Mutations in a minibinder against a bacterial EFTu/EF1A C-terminal domain-containing protein

The starting design is a 73-residue minibinder that sits against a bacterial translation elongation factor EFTu/EF1A C-terminal domain-containing protein, mainly through its second helix. All structures and binding effects here are predictions and may be mistaken.

Target sequence: MSHFHRPPDVEALVEFLPTSEGGKERSVRSGYRPNHLVAQNLLTSGHHEYLDKESVAPGESAKAQIWFLSPEQYPGCMWEGRVVRVQEGSRLVGHATITKVLNALLEKI

Starting sequence: QKFVFFAISAGGGFYLLSIYLVDGLSLKTAKKLLKIAEEKAEEFAQDEDMDMYQEQARNYVSDLKNFIKENAQ

Predicted complex (target, then binder):
Amino acid sequence: MSHFHRPPDVEALVEFLPTSEGGKERSVRSGYRPNHLVAQNLLTSGHHEYLDKESVAPGESAKAQIWFLSPEQYPGCMWEGRVVRVQEGSRLVGHATITKVLNALLEKI
Amino acid sequence: QKFVFFAISAGGGFYLLSIYLVDGLSLKTAKKLLKIAEEKAEEFAQDEDMDMYQEQARNYVSDLKNFIKENAQ
């Protein structure tokens, strides 16, 4: 279920590391809320809704809309082509390559 | 450094713990967060609808335990 009354902050291609390369053991689905390293030592959660898959296994990729919890805390940090670390705490689990910046607050000037 | 806090919410059947204060995190706050993370890891382990959060909760617990160990006096 969509949990936000506002449009997504970004769209991204999310690529999950294979389990054999240190990625997650389990698949994820829409509603997944990993951390994103949006600035040096600024790790923030974002809610993922996957547009092209119901389930995304380790080693797979999916198109996602992402809502960050507190975008006002890190303005101007997103641009098309930026690769953002997707983490669970300190553990790297994948990368999100930004394909659209939809929240103008986050857009790099 | 700036940090983003997420409160753990009971609403909607999803719990999100993603507070990661690299600088300025006190031992007192880290211990409180660890207790919350441990409770959620156990809760998520018992709930089929929360299975995709189990791994994340365990990673938070590990991170907080390491932080406390490294900063204990």

Just before and early in that helix, binder Asp49, Asp51, Met52 and Tyr53 meet the target loop from Arg29 to Tyr32. Binder Glu55 pairs with target Lys24, while Gln56, Asn59, Tyr60 and Asp63 follow the target's Arg33, Asn35 and Glu88 to Arg91. Each trial mutates the reference, meaning the best binder so far.

Trial 1 makes K2I and S18F, and predicted binding is about the same. Loop position 2 only grazes the target with either residue. On the second strand, Phe18 rests against target Thr44 and Leu69, where serine made only faint contacts, but this brings no net gain. The starting design remains the reference.

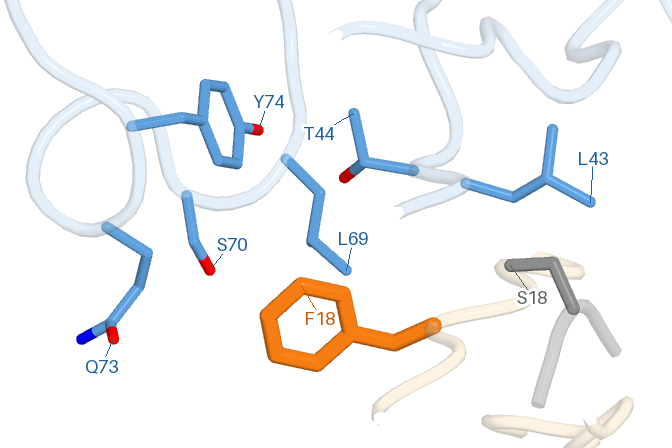
S18F near target Thr44 and Leu69, the old binder laid onto the new pose, with the old side chain gray, the new one orange and target residues blue. In every panel, a dashed line is a polar contact in that particular model; the description keeps to bonds found in a majority of the models.

Trial 2 makes M52Q and N59S in the second helix, and the modelled interaction gets stronger. Gln52 keeps methionine's contact with target Arg29 and Tyr32, gives up Gly31, and adds a hydrogen bond to the Arg29 backbone. Ser59 bonds to the backbone of target Glu88, whose side chain Asn59 used. Either change could be responsible, and both enter the reference.

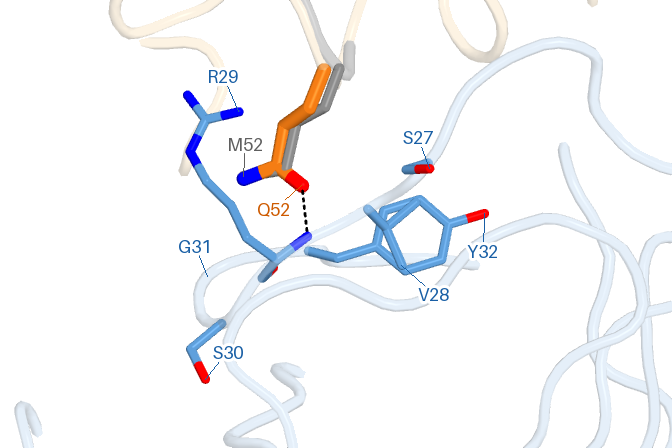
M52Q beside target Arg29, Gly31 and Tyr32.

With F14K and S18A on the second strand, trial 3 is about level by the score. Phe14 lay against target Arg33 and bonded to it through its backbone, whereas Lys14 has no lasting contact. Ala18 merely brushes target Ser45. The Phe14 contacts seem dispensable, and the reference stays.

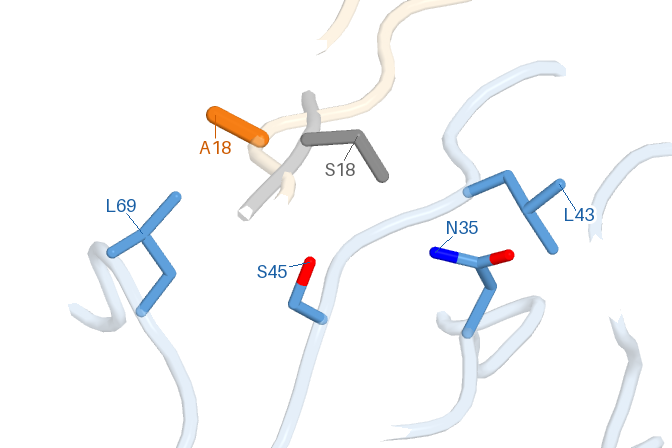
S18A near target Leu43 and Ser45.

Trial 4 combines L16F and E55R, and predicted binding is much weaker. Strand position 16 stays marginal. In the reference, Glu55 forms salt bridges with target Lys24 and Arg91 and hydrogen bonds to the backbone of Glu25 and Arg26. Arg55 loses all of this and puts a positive charge near Arg91, the likely cause.

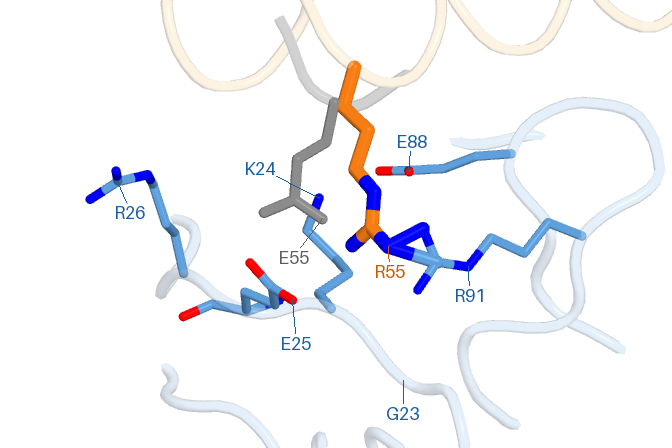
E55R among target Lys24, Glu25, Arg26 and Arg91.

In trial 5, E55D and D63Q make the design less likely to bind, by the model. Asp55 keeps the salt bridge to target Lys24 but loses Arg91 and the backbone bonds, suggesting that length matters as well as charge. Gln63 retains aspartate's bonds to target Ser90 and adds backbone bonds on either side. The binder also shifts, which complicates the comparison.

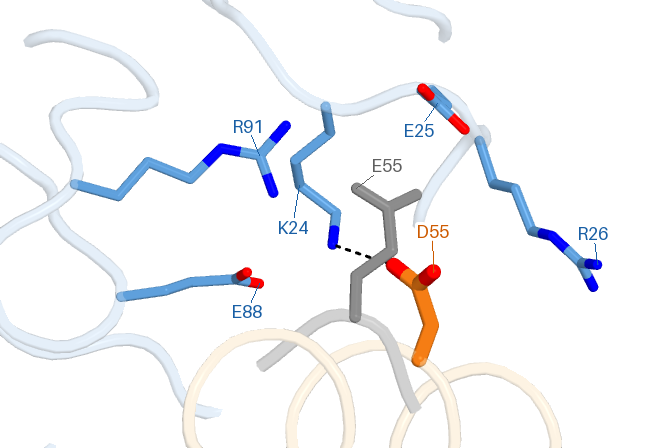
E55D between target Lys24 and Arg91.

Trial 6 makes L17D and S18A, and predicted binding is stronger. Leu17 only skimmed the target, while Asp17 forms a salt bridge with target Arg33 and sits against Ser45 and Leu69. Ala18 now pairs backbone to backbone with Ser45, and binder Phe3 settles against target Leu37, Asn41 and Leu42. S18A did not produce this pairing in trial 3, so Asp17 may help seat the strand. Both mutations join the reference.

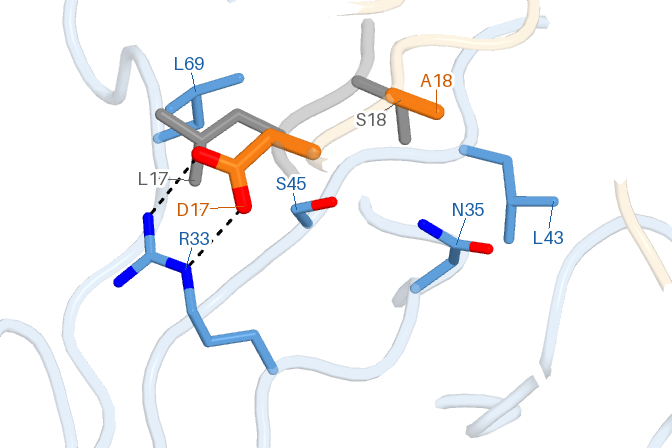
L17D and S18A beside target Arg33, Ser45 and Leu69.

After E55Q and D63S in trial 7, the modelled interaction gets much weaker. Ser63 preserves the hydrogen bonds to target Ser90. Gln55 has glutamate's length and still reaches the target backbone around Glu25, but cannot form salt bridges with Lys24 and Arg91. The missing charge is the likelier explanation, though binder Phe3 also loses contacts.

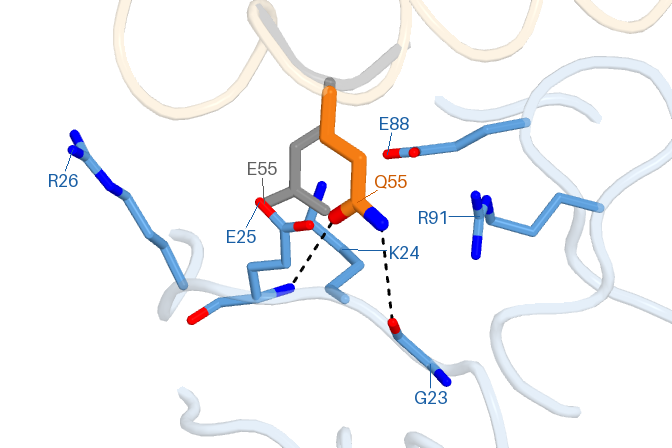
E55Q near target Lys24, Glu25 and Arg91.

Trial 8, with Q52I and D63R, is far inferior by the score. The model cannot place this binder reliably, so new contacts cannot be read. Isoleucine has no group to replace glutamine's bond to the target Arg29 backbone, and arginine reverses the charge facing target Ser90. Either could contribute.

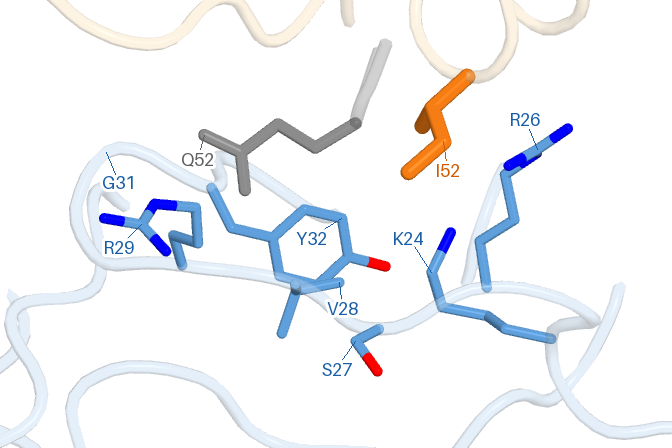
Q52I near target Arg29 and Tyr32.

E55R and D63N make up trial 9, which is much less likely to bind, by the model. Again no dependable binding position emerges. Asparagine is a mild substitute for the aspartate at target Ser90, so suspicion falls, as in trial 4, on an arginine between target Lys24 and Arg91.

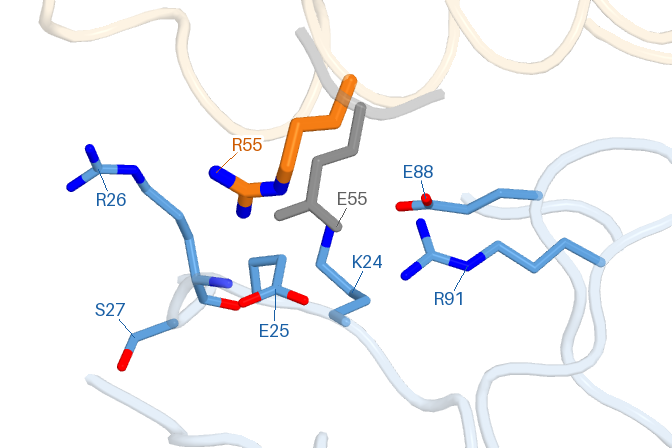
E55R near target Lys24 and Arg91, the variant laid onto the earlier design's pose.

Trial 10 makes D17V and Q52M, and predicted binding is weaker. Val17 gives up the salt bridge to target Arg33 and only brushes Ser45 and Leu69. Met52 recovers its original contacts but lacks the bond to the target Arg29 backbone. Each swap trades a polar interaction for a hydrophobic side chain, and binder Phe3 loses contacts too.

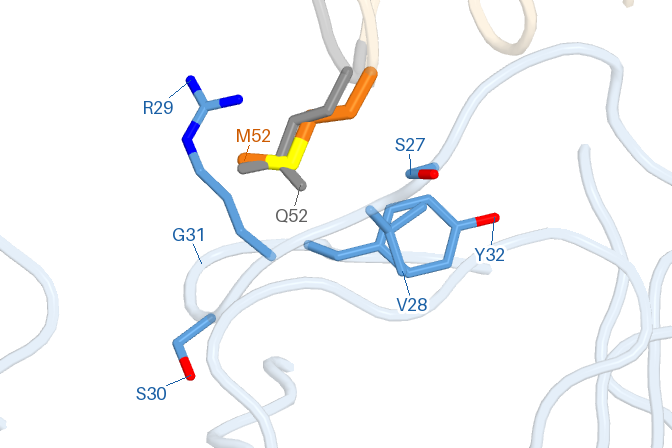
Q52M beside target Arg29, Gly31 and Tyr32.

With D49N and S59R in trial 11, the modelled interaction gets weaker. Loop position 49 bonds to target Arg29 through its backbone, so asparagine keeps that link. Arg59 lies against target Glu88 and Arg91 but loses serine's bond to the Glu88 backbone. That loss and repulsion from Arg91 are plausible causes.

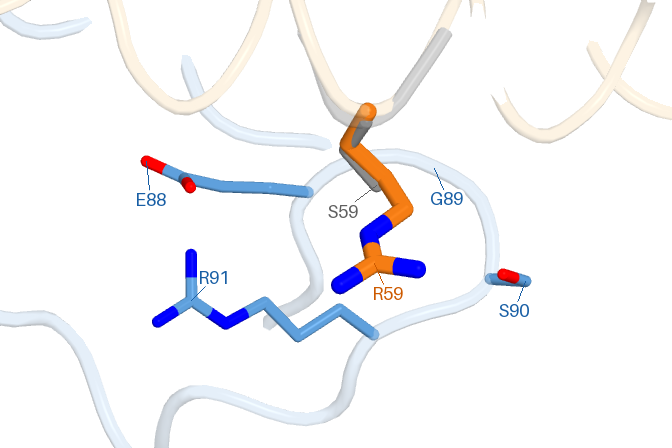
S59R beside target Glu88 and Arg91.

Trial 12 introduces A18H and Y53L and is inferior by the score. His18 loses the backbone pairing with target Ser45, perhaps because its ring does not fit the closely seated strand. On the helix, Leu53 lacks tyrosine's hydroxyl, loses the bond to the target Gly31 backbone, and only skims Tyr32 and Arg33.

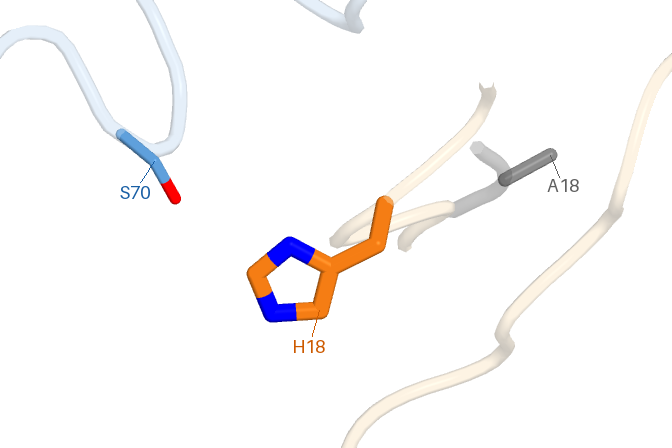
A18H near target Ser70, the old binder laid onto the new pose.

In trial 13, D17W and Y60N leave the design less likely to bind, by the model. Trp17 leans against target Leu69, but the Arg33 salt bridge disappears, along with binder Ala18's pairing to Ser45. Tyr60 bonded to target Asn35 and covered Gly89. The shorter Asn60 hardly reaches Gly89, so both the strand and the helix lose contacts.

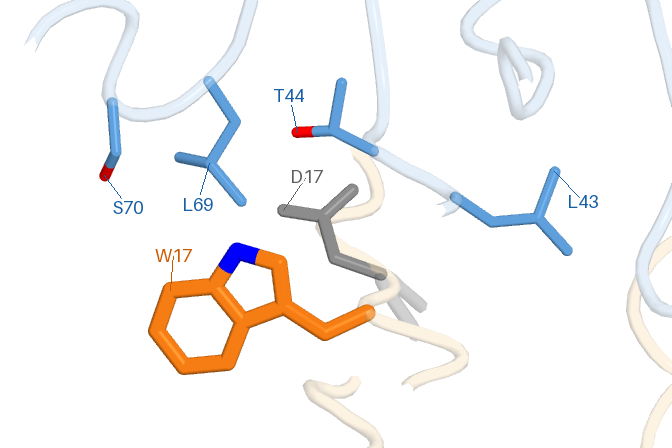
D17W near target Thr44 and Leu69, the old binder laid onto the new pose.

Trial 14 makes E55W and Y60A, and predicted binding is much weaker. The model finds no trustworthy placement. Tryptophan cannot supply the salt bridges to target Lys24 and Arg91, and alanine cannot bond to target Asn35 as tyrosine did, so the helix probably loses support at both places.

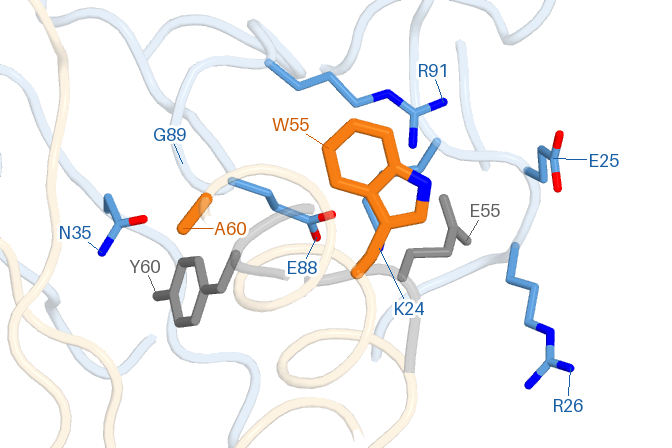
E55W and Y60A with target Lys24, Asn35, Gly89 and Arg91.

Under D49E and E55L in trial 15, the modelled interaction gets weaker. Glu49 keeps the backbone bond to target Arg29. Leu55 rests against target Arg26 but forms none of glutamate's salt bridges or hydrogen bonds, which suggests that hydrophobic contact is a poor substitute here.

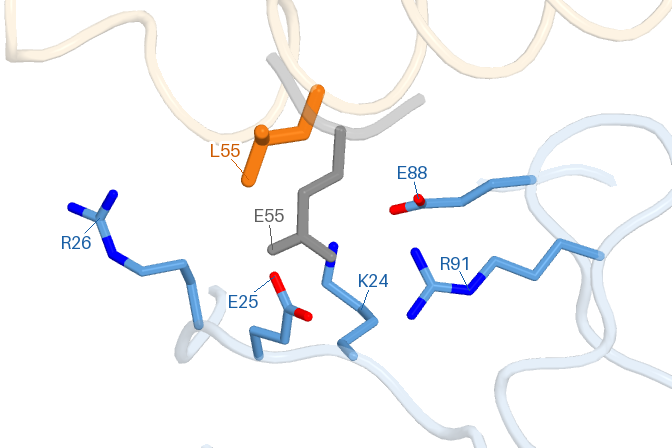
E55L near target Lys24, Arg26 and Arg91.

Trial 16, carrying F3G and Q52R, is inferior by the score. Gly3 abandons the target patch of Leu37, Asn41, Leu42 and Leu43. Arg52 touches target Arg26 and brings a like charge close to Arg29. Binder Asp49, Asp51 and Tyr53 also lose their bonds to this loop, so the disturbance appears to spread.

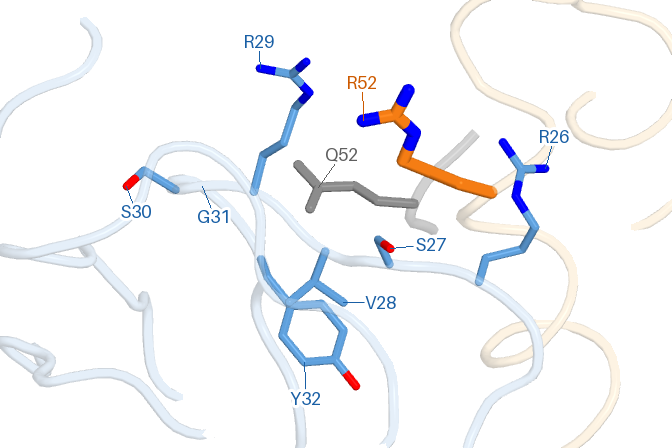
Q52R near target Arg26 and Arg29.

Trial 17 makes Q1H and Q52D, and predicted binding is weaker. The terminal residue goes from no lasting contact to grazing target Asn41. Asp52 gains a salt bridge with target Arg29 but loses glutamine's backbone bond and its contact with Tyr32, while binder Phe3 loses contacts. A complementary charge seems insufficient at position 52.

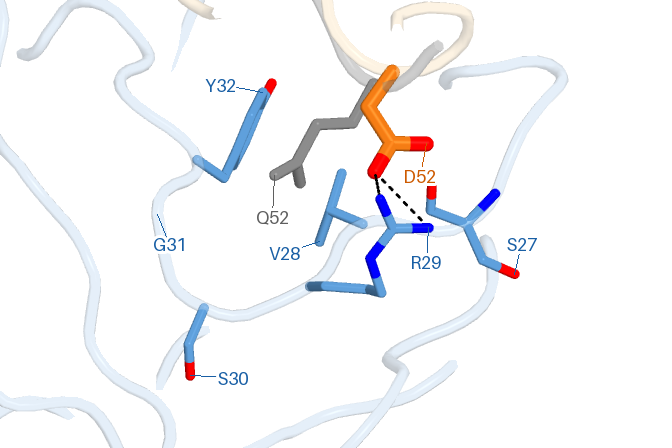
Q52D beside target Arg29 and Tyr32.

With Y20L and D63F, trial 18 is less likely to bind, by the model. Leu20 keeps the strand's backbone pairing with target Leu43 but no longer reaches Gly89. Phe63 cannot make aspartate's hydrogen bonds to target Ser90, and binder Ser59 loses its bond to the Glu88 backbone. Both mutations thin the contact with the same target loop.

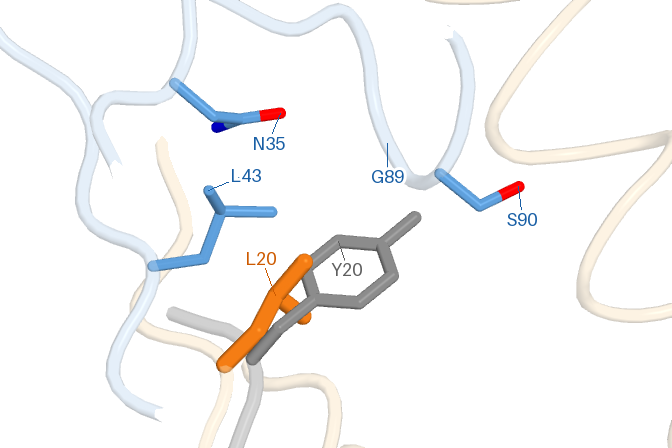
Y20L near target Leu43 and Gly89.

In trial 19, F3L and Y20K make the modelled interaction weaker. Leu3 leaves the patch around target Leu42, and Lys20 loses tyrosine's pairing with Leu43 and its contact with Gly89. The binder shifts, breaking the Asp17 salt bridge to target Arg33 and the Ala18 pairing with Ser45. These aromatic residues may help hold the strand in place, though their roles are not separated.

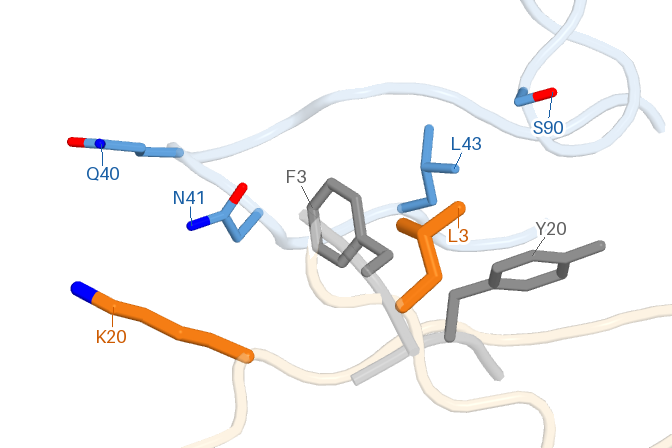
F3L and Y20K near target Asn41, Leu43 and Ser90, the old binder laid onto the new pose.

The best design overall comes from trial 6 and carries L17D, S18A, M52Q and N59S. Its predicted binding is stronger than that of the starting design, and the model is confident of its interface.

Final sequence: QKFVFFAISAGGGFYLDAIYLVDGLSLKTAKKLLKIAEEKAEEFAQDEDMDQYQEQARSYVSDLKNFIKENAQ

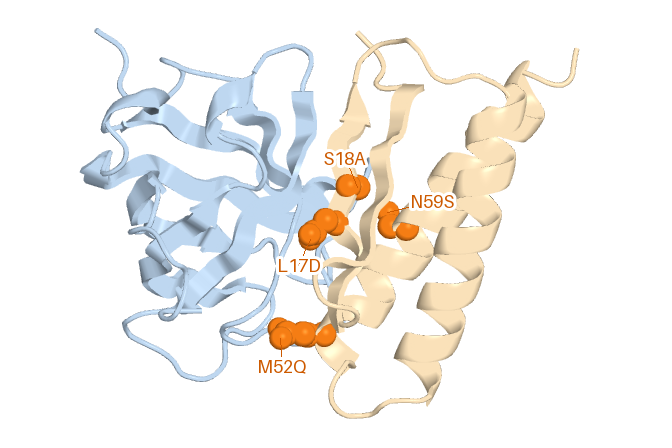
The final complex, with the target pale blue, the binder pale orange and side chains that differ from the start as orange spheres.

The predictions favor a binder that answers this target's positive side chains and exposed loop backbone with well-placed polar groups. Because mutations came in pairs, individual preferences remain inferences. The clearest is glutamate at binder position 55, long enough and suitably charged to bridge target Lys24 and Arg91; every variant replacing it fares worse. Along the same helix, the model favors glutamine at 52 for the target Arg29 backbone, tyrosines at 53 and 60 for Gly31 and Asn35, a small serine at 59 for Glu88, and aspartate at 63 for Ser90.

On the binder's strand, the favored arrangement is Asp17 facing target Arg33, a small Ala18 pairing with Ser45, and Tyr20 pairing with Leu43, with binder Phe3 covering the nearby target leucines. The predictions argue against arginine at 52, 55 or 59, where it meets target arginines, against hydrophobic replacements for the polar contacts, and against trimming the aromatic residues at 3, 20, 53 and 60.